Q: What chemical problem does this site pose for an antibody?

A: The target is a response regulator of citrate/malate metabolism from an unclassified Variovorax, possibly just one domain of it. The site is mostly loops, where leucine, proline and tryptophan lie among acidic and basic residues, so a binder must cover greasy surface while accommodating both charges. All structures and binding effects here are computed predictions, not measurements.

Q: The target sequence is: MPLITFVAEDSEIVLDALIQALERLVQARVIGTATTAADSIAWLVANAEEWDLAVIDLYLNQGTGLEILTAVAERLPWQRVAILAIDPADPVRETCLSLGANAVFDKSTQLESFIEFCGRAGKSASTL

The starting antibody Fv is: VH: QVQLVESGGGLIQPGGSLRLSCAASGFTFSKYLMSWVRQAPGKGLEWVSVITNKDITRYADSVKGRFTISRDNSKNTLYLQMNSLRAEDTAVYYCARIMSPSGYFDYWGQGTLVTVSS VL: QSALTQPPSASGSPGQSVTISCTGTSSDFGDDEYVSWYQQHPGKAPKLMIYEDSKRPSGVPDRFSGSKSGNTASLTVSGLQAEDEADYYCSSASRRLRAYVFGGGTKLTVL

Backbone model:
């Protein structure tokens, strides 16, 4: 029961690291990626019945994670959206949460918390 | 204010069909997820189905393949087509609005009774 | 067969506090897997009392409070009044089941 995952990230190095962490530590299966807000929205809407987790970098080369959040705000409650950002100040965090993000993590200091957040969906596969 | 009004319940024989309607007012219907929840006489609440604002649907296992949820956003109306009805489908059927993404039922209609009896 | 377990009944005298539990499996009720609570008087539609574990909608008295710890959620009714006599249901959107689930309900009696 892998966690079907989409990742929006415009850095190839960061994307590869995220995929490795998600697949090795969380039992995720990353089946889609995009580098822009527009391509992310197109993928997430086209696959609205399939994904369990969307991992979205807030700052992309073209567009922002806020645009993606708005596009998927009205989703099924078992579809989770996590925002990654550098130094997400309270106004940014509050905005993401108000737009429907399930969690916001500092990309440089909160990776362990991010993995724990993702891993809660995988616990049913590894425990009683 | 938010209002949800169900209609279309009644007495039907096993194997029969009914279509329930829920007329919505007081909010922008097209922006919300909508759900049917039922309650058999003397029993608890049972989730039946949900439809998103993008027409993505999900069903409880007990009704999957027999019931179809749909919506007409131009008429602010939610529907439940119930086919191959069984005695265990006898219940009051509630229309409810769902708040996303956390998934709770913030407004409910008063319900419509469906009785499936031979 | 509910995925959420509630006691079938609870009781208290006017002015007292009563707590109703709602227990999921060990994989339920993560930080972003919220519990909501509904009150239902006989012959009436359910009414939302608590959402997102502990928040009250407008119009619900603050003597109704909710909490969640581990895989157990609690609804506490303080200052119990006669009109609080009703059935109470917990609910969650279960990621494990990919379904909305309700507890079996608790009949609260005011003595």
């Amino acid at each position: 029961m892998p966690l079907i995952t989409f990742v929006a990230e415009d850095s190839e190095i960061v994307l590869d690291a995220l995929i490795q962490a998600l697949e090795r530590l969380v039992q995720a299966r990353v089946i889609g990626t995009a580098t822009t807000a527009a391509d992310s929205i197109a993928w997430l809407v086209a696959n609205a019945e399939e994904w369990d987790l969307a991992v979205i970098d807030l700052y992309l080369n073209q567009g922002t994670g806020l645009e993606i959040l708005t596009a998927v705000a009205e989703r099924l409650p078992w579809q989770r959206v996590a925002i990654l950002a550098i130094d997400p100040a309270d106004p940014v965090r509050e905005t993401c949460l108000s737009l429907g993000a399930n969690a916001v993590f500092d990309k440089s200091t909160q990776l362990e918390s991010f993995i724990e957040f993702c891993g809660r969906a995988g616990k049913s596969a590894s425990t009683l | 204010q938010v209002q949800l009004v169900e209609s279309g319940g009644g007495l039907i024989q096993p194997g029969g069909s009914l279509r329930l309607s829920c007329a919505a007012s007081g909010f922008t219907f097209s922006k919300y997820l909508m759900s049917w929840v039922r309650q058999a006489p003397g029993k608890g609440l049972e989730w039946v189905s949900v439809i998103t604002n993008k027409d993505i649907t999900r069903y409880a296992d007990s009704v999957k393949g027999r019931f179809t949820i749909s919506r007409d956003n131009s008429k602010n109306t939610l529907y439940l087509q119930m086919n191959s009805l069984r005695a265990e489908d006898t219940a009051v059927y509630y229309c409810a609005r769902i708040m996303s993404p956390s998934g709770y039922f913030d407004y409910w209609g008063q319900g419509t009774l469906v009785t499936v009896s031979s | 067969q509910s995925a959420l377990t509630q006691p079938p009944s609870a009781s208290g005298s006017p002015g007292q506090s009563v707590t109703i539990s709602c227990t999921g499996t060990s994989s339920d009720f993560g930080d972003d897997e919220y519990v909501s609570w509904y009150q239902q008087h006989p012959g009436k539609a359910p009414k939302l009392m608590i959402y997102e574990d502990s928040k009250r909608p407008s119009g619900v008295p603050d003597r109704f409070s909710g909490s969640k710890s581990g895989n157990t959620a609690s609804l506490t009714v303080s200052g119990l009044q006669a009109e609080d006599e009703a059935d109470y249901y917990c609910s969650s959107a279960s990621r494990r089941l990919r379904a909305y689930v309700f507890g079996g309900g608790t009949k609260l009696t005011v003595l």

How are residues identified?

A: Numbering is sequential along each chain, with no antibody scheme. Binder residues carry VH or VL; all others are the target's.

Q: Do VH lysine 54 to arginine, VH isoleucine 56 to valine and VL tyrosine 100 to phenylalanine leave affinity intact?

A: No, predicted affinity rises greatly, making this the running best. VH Lys54 has no steady contact, whereas arginine reaches Val45 and hydrogen-bonds to the Ala71 backbone. VH Val56 keeps Glu49 but gives up Ala48, and VL Phe100 covers Pro77 and Trp78 as tyrosine does. The arginine may contribute, but no mutation is isolated.

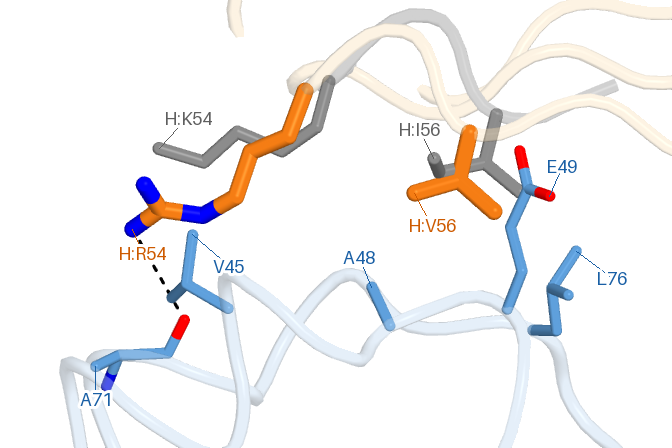
VH isoleucine 56 to valine and lysine 54 to arginine near Val45, Glu49 and Ala71, with old side chains gray, new ones orange and target residues blue. Throughout, dashed lines are the polar contacts of just the one model drawn; only those that persist from model to model count as bonds in the text.

Q: Say we add VH arginine 58 to serine, VH isoleucine 98 to valine and VL arginine 95 to tyrosine. Gain, loss or no real change?

A: A predicted gain, and all three carry forward. VL Tyr95 keeps the arginine's packing on Trp78 and Arg80 and hydrogen-bonds to Asn102, plausibly also relieving repulsion from Arg80. VH Ser58 gives up Leu76 and a bond to the Glu49 backbone, but VH Trp47 and VH Val50 now reach Trp78. VH position 98 has no steady contact either way.

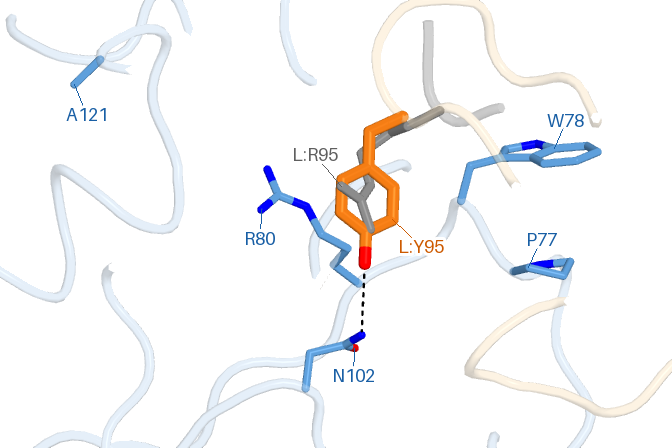
VL arginine 95 to tyrosine beside Trp78, Arg80 and Asn102.

Q: With VH serine 100 to aspartate, VL tyrosine 95 to glycine and VL alanine 99 to phenylalanine, does the variant bind less well than the running best?

A: Yes, far less well in the prediction. No reliable pose emerges, so explanations are guesses. Glycine removes the ring lying against Trp78, and aspartate puts negative charge where serine touches Glu74.

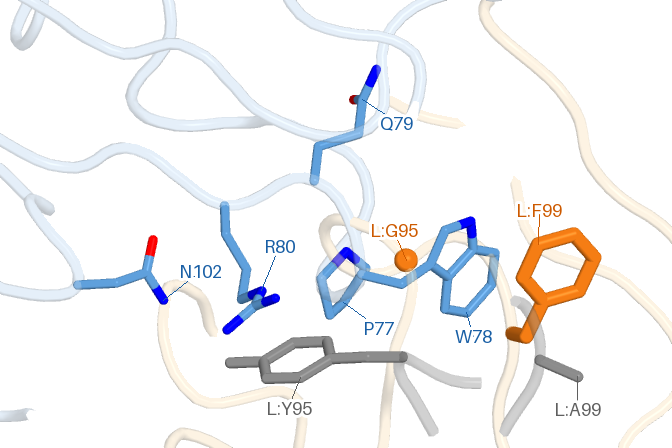
VL tyrosine 95 to glycine and alanine 99 to phenylalanine, overlaid on the earlier pose near Trp78 and Arg80.

Q: What is your estimate for VH asparagine 53 to phenylalanine, VH aspartate 55 to isoleucine and VL alanine 93 to glycine?

A: They weaken binding greatly, by this estimate. VH Phe53 settles against Glu74, an unpromising partner for a greasy ring, and VH Ile55 loses a faint touch on Glu49. Glycine removes the methyl group resting on Pro77, while VL Tyr95 picks up Pro77 and loses its Asn102 bond.

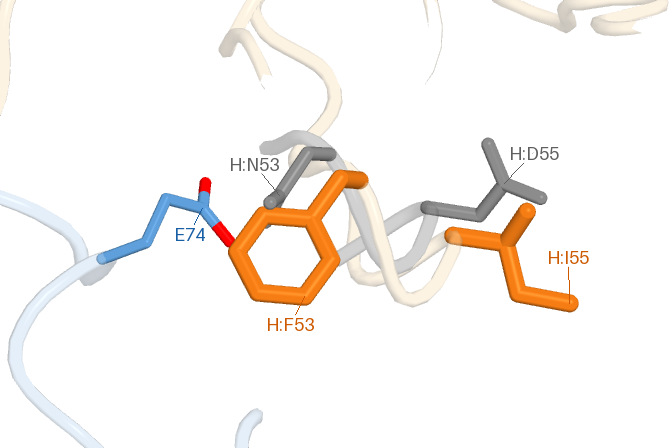
VH asparagine 53 to phenylalanine and aspartate 55 to isoleucine, shown with Glu74.

Q: Do VH valine 56 to glycine, VH serine 58 to valine and VL tyrosine 95 to phenylalanine leave binding unchanged?

A: No, predicted binding falls sharply, and the pose shifts. VH Val56 by now covers Ala48, Glu49 and Leu76, whereas glycine only grazes Glu49, a plausible cost. VH Val58 adds Leu76, but VH Val50 leaves Trp78. VL Phe95 keeps Trp78 and trades Arg80 and Asn102 for Leu3, Asp52, Ala121 and Ser124.

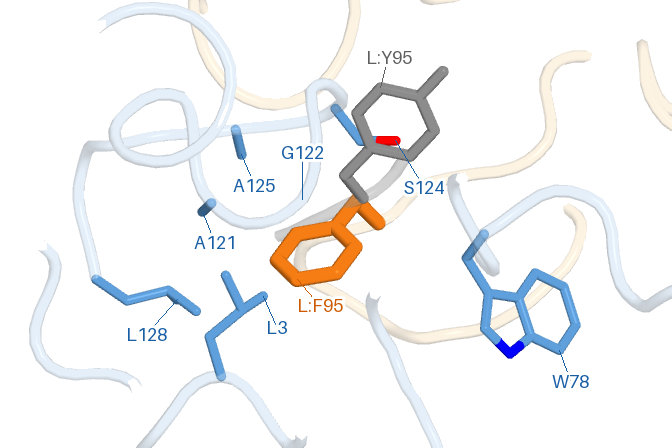
VL tyrosine 95 to phenylalanine among Leu3, Trp78, Ala121 and Ser124.

Q: How does a variant with VH arginine 54 to serine, VL tyrosine 95 to arginine and VL alanine 99 to leucine stack up?

A: Behind the running best, as modelled. Serine loses Val45 and Ala71, and VL Arg95 drops the Asn102 bond and again puts positive charge beside Arg80, probably a poor pairing. VL Leu99, like alanine, merely brushes Trp78.

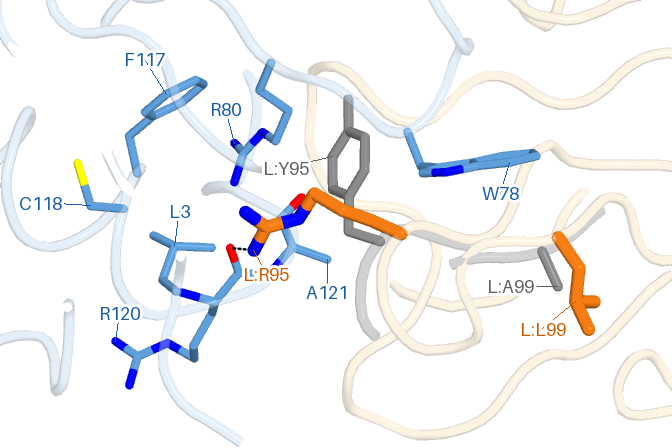
VL tyrosine 95 to arginine and alanine 99 to leucine near Trp78 and Arg80.

Q: Does affinity stay intact with VL aspartate 31 to glutamate, VL tyrosine 95 to phenylalanine and VL leucine 97 to arginine?

A: Yes, predicted affinity is about the same, so the running best stays. The longer VL Glu31 forms a salt bridge with Arg120, and VL Glu33 gains one with Arg80. VL Phe95 loses the Asn102 bond but keeps Trp78 and Arg80, adding Leu3 and Ala121. The hydroxyl looks dispensable, unless the new bridges mask its loss. VL position 97 makes no steady contact.

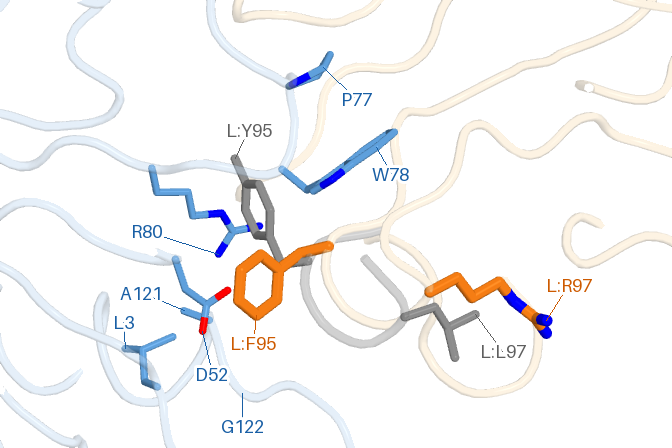
VL tyrosine 95 to phenylalanine and leucine 97 to arginine, with Leu3, Trp78, Arg80 and Ala121.

Q: Suppose we make VH lysine 31 to isoleucine, VH valine 98 to isoleucine and VH serine 100 to asparagine. Gain, loss or neither?

A: A predicted loss. VH Ser100 bonds to the backbones of Ala73 and Arg75 and touches Glu74; asparagine keeps only the Arg75 bond. Neighbouring VH Pro101 loses Arg75 and Gly100, suggesting that the larger residue disturbs this loop. Neither isoleucine adds a contact of its own.

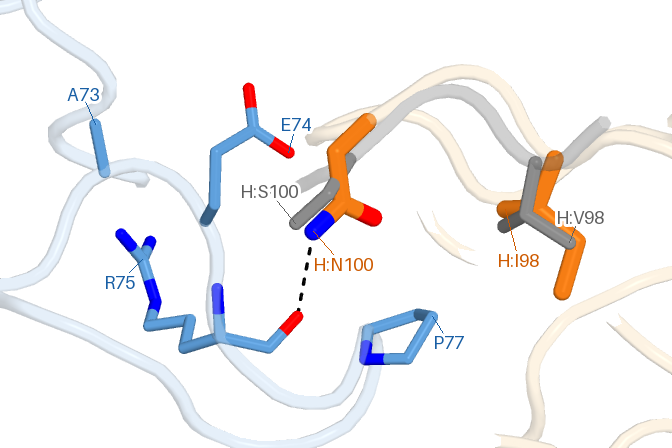
VH serine 100 to asparagine and valine 98 to isoleucine, with Ala73, Glu74 and Arg75.

Q: Is binding poorer with VH leucine 33 to glutamate, VH arginine 54 to serine and VH threonine 57 to serine?

A: Yes, much poorer by prediction. Glutamate replaces a leucine resting on Glu74, and the like charges may repel. VH Ser54 trades Val45 and Ala71 for a bond to Glu74, and the VH Ser57 backbone bonds to Glu49. The pose shifts, however, and VH Ser100 loses its bonds to the target backbone.

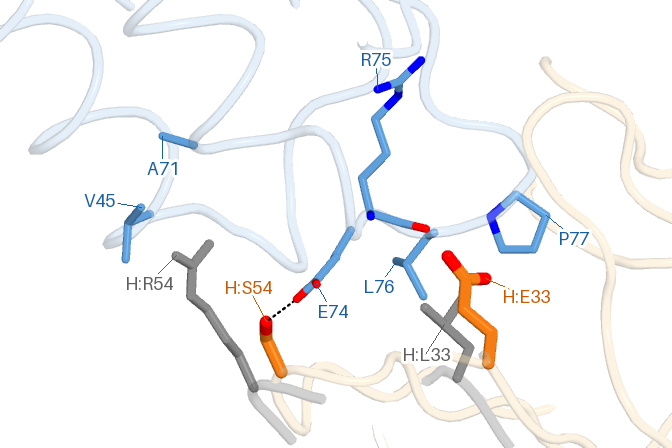
VH leucine 33 to glutamate and arginine 54 to serine near Val45, Ala71 and Glu74.

Q: Would you expect VH serine 58 to arginine and VH glycine 103 to glutamate to strengthen, weaken or preserve binding?

A: Weaken it considerably, by this estimate. Arginine adds Leu76 to its Trp78 contact, and glutamate presses on Pro77, which glycine only skims. Yet VH Ser100 loses its bonds to Ala73 and Arg75, and VH Pro101 leaves Arg75. The added bulk may push that loop out of place.

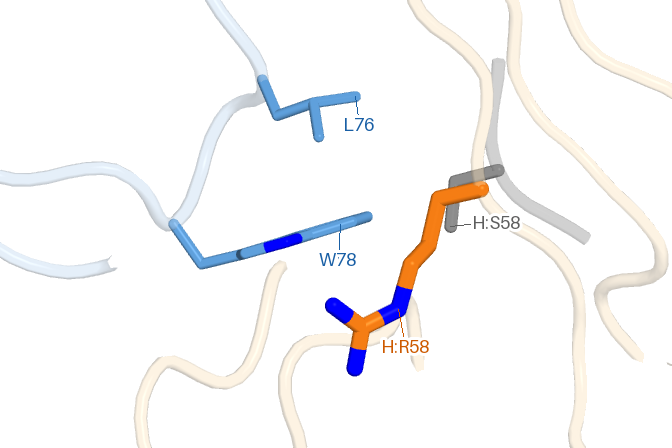
VH serine 58 to arginine beside Leu76 and Trp78.

Q: Is binding unchanged by VH arginine 54 to leucine with VL leucine 97 to arginine?

A: No, predicted binding goes up, and this becomes the running best. Leucine loses Val45 and the Ala71 bond, so those contacts are not essential, and VL Arg97 has no steady partner. Elsewhere, the VH Thr57 backbone bonds to Glu49, and VL Asp31 bonds to the backbones of Lys123 and Ala125. The mutated residues' own contacts do not explain the gain.

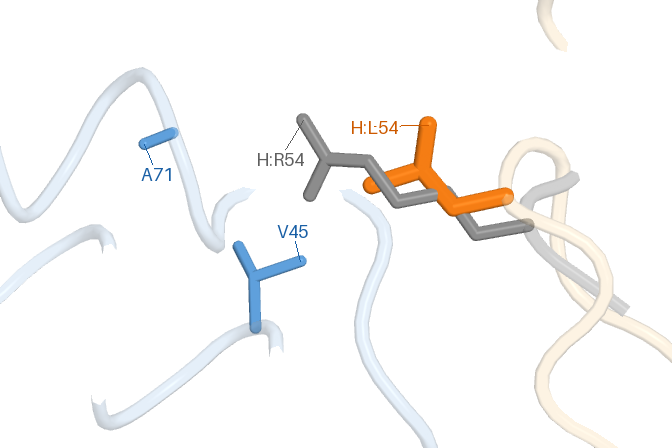
VH arginine 54 to leucine near Val45 and Ala71.

Q: Where do VH valine 56 to threonine, VH serine 100 to arginine and VL serine 26 to tyrosine put the design?

A: Far behind the running best, as computed. Threonine keeps valine's contacts but brings a hydroxyl to a partly greasy patch. VH Arg100 bonds to the Ala73 backbone instead of Arg75, and VH Pro101 loses Gly100, perhaps through crowding. VL Tyr26 only grazes Ser124, and VL Asp31 loses its Lys123 bond.

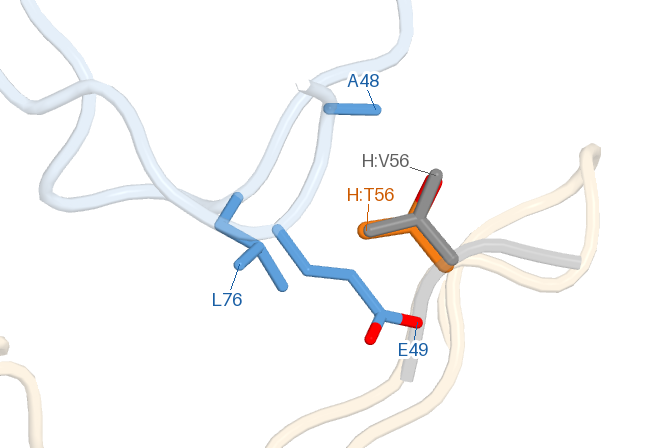
VH valine 56 to threonine against Ala48, Glu49 and Leu76.

Q: Does affinity survive VH leucine 33 to valine, VH proline 101 to isoleucine and VL tyrosine 95 to isoleucine?

A: No, predicted affinity drops steeply. The shorter VH Val33 scarcely reaches Glu74. VH Ile101 gains a backbone bond to Asn102 but loses Arg75, while VL Ile95 retains tyrosine's current partners, Trp78, Arg80 and Ala121. The pose shifts and bonds to Glu49, Arg75 and Lys123 disappear, possibly because proline's rigidity helps set the loop.

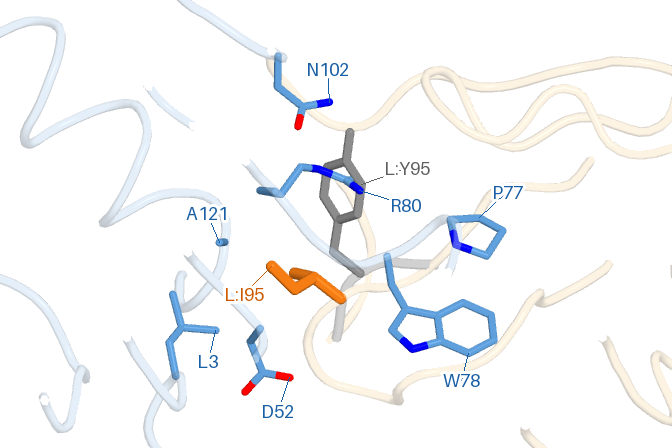
VL tyrosine 95 to isoleucine beside Trp78, Arg80 and Ala121.

Q: Say we introduce VH valine 56 to threonine, VL alanine 93 to leucine and VL arginine 98 to serine. Gain, loss or no real change?

A: A large predicted loss. VL Ser98 keeps Trp78 but forfeits Met1 and the salt bridge with Asp52, a likely cost. VL Leu93 adds Trp78 to its Pro77 contact, and threonine again matches valine's contacts, but bonds to Arg75 and Lys123 vanish elsewhere.

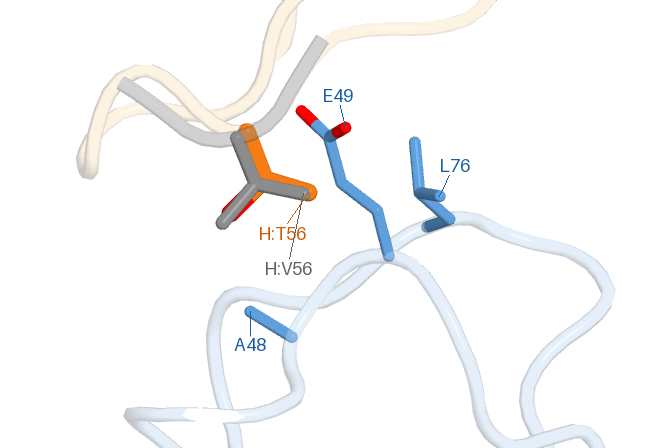
VH valine 56 to threonine with Ala48, Glu49 and Leu76.

Q: Does a variant with VH proline 101 to leucine, VL arginine 98 to lysine and VL alanine 99 to serine bind less well?

A: Yes, it is predicted to. Lysine preserves the Asp52 bridge and Trp78 contact but loses Met1, and VL Ser99 stays marginal. VH Leu101 loses Arg75, and VH Ser100 swaps its Arg75 backbone bond for one to Glu74, again suggesting that proline positions its neighbour.

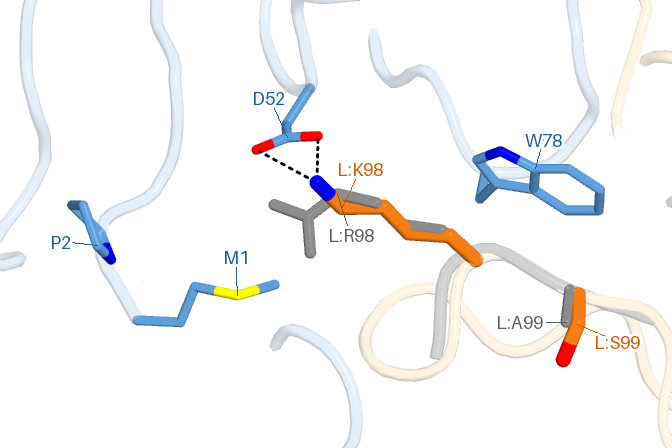
VL arginine 98 to lysine and alanine 99 to serine near Met1, Asp52 and Trp78.

Q: What is your estimate for VH threonine 52 to phenylalanine, VL aspartate 32 to asparagine and VL tyrosine 95 to lysine?

A: Much weaker binding, by this estimate, with no trustworthy pose. Phenylalanine may be too large where threonine meets Leu76, asparagine lacks the charge that pairs with Arg120, and lysine could repel Arg80. None of these is isolated.

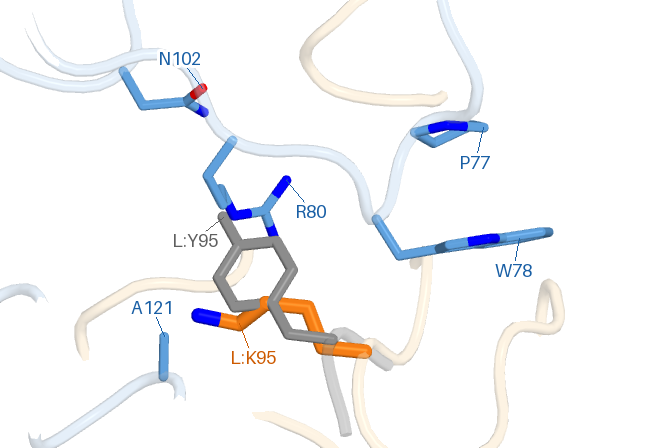
VL tyrosine 95 to lysine, with Trp78, Arg80 and Ala121.

Q: Which design comes out best overall?

A: The one with VH Leu54, Val56, Ser58 and Val98 and VL Tyr95, Arg97 and Phe100. It is predicted to bind far better than the start, with a confidently modelled interface.

Its sequence is: VH: QVQLVESGGGLIQPGGSLRLSCAASGFTFSKYLMSWVRQAPGKGLEWVSVITNLDVTSYADSVKGRFTISRDNSKNTLYLQMNSLRAEDTAVYYCARVMSPSGYFDYWGQGTLVTVSS VL: QSALTQPPSASGSPGQSVTISCTGTSSDFGDDEYVSWYQQHPGKAPKLMIYEDSKRPSGVPDRFSGSKSGNTASLTVSGLQAEDEADYYCSSASYRRRAFVFGGGTKLTVL

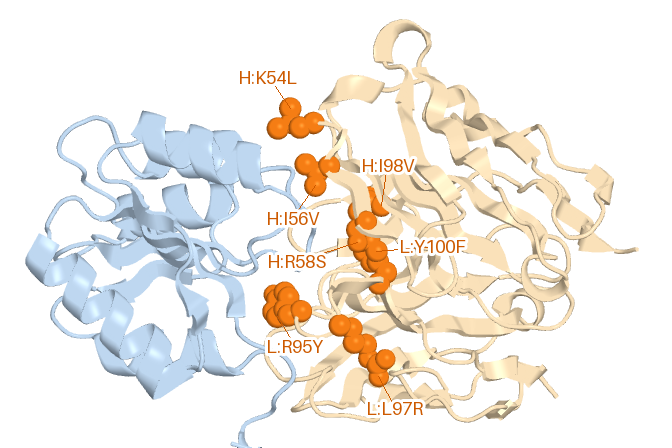
The final complex, with the target pale blue, the binder pale orange and side chains differing from the start as orange spheres.

Q: What does this target want from a binder?

A: The predictions favor enclosing Leu76, Pro77 and Trp78 with rings at VH Trp47, VL Tyr95 and VL Phe100, and compact side chains at VH Val50, VH Thr52, VH Val56, VH Ser58 and VL Ala93. They favor VH Leu33 against Glu74, and small VH Ser100 with rigid VH Pro101 along Arg75. At the edges, they favor complementary charges, VL Arg98 for Asp52 and VL Asp32 for Arg120, with VL Asp31 bonding to the target backbone.

They disfavor positive charge at VL position 95 beside Arg80, acids facing Glu74, glycine in place of packing side chains, and extra bulk at VH position 100. Since the mutations come in groups, each single-position preference remains an inference.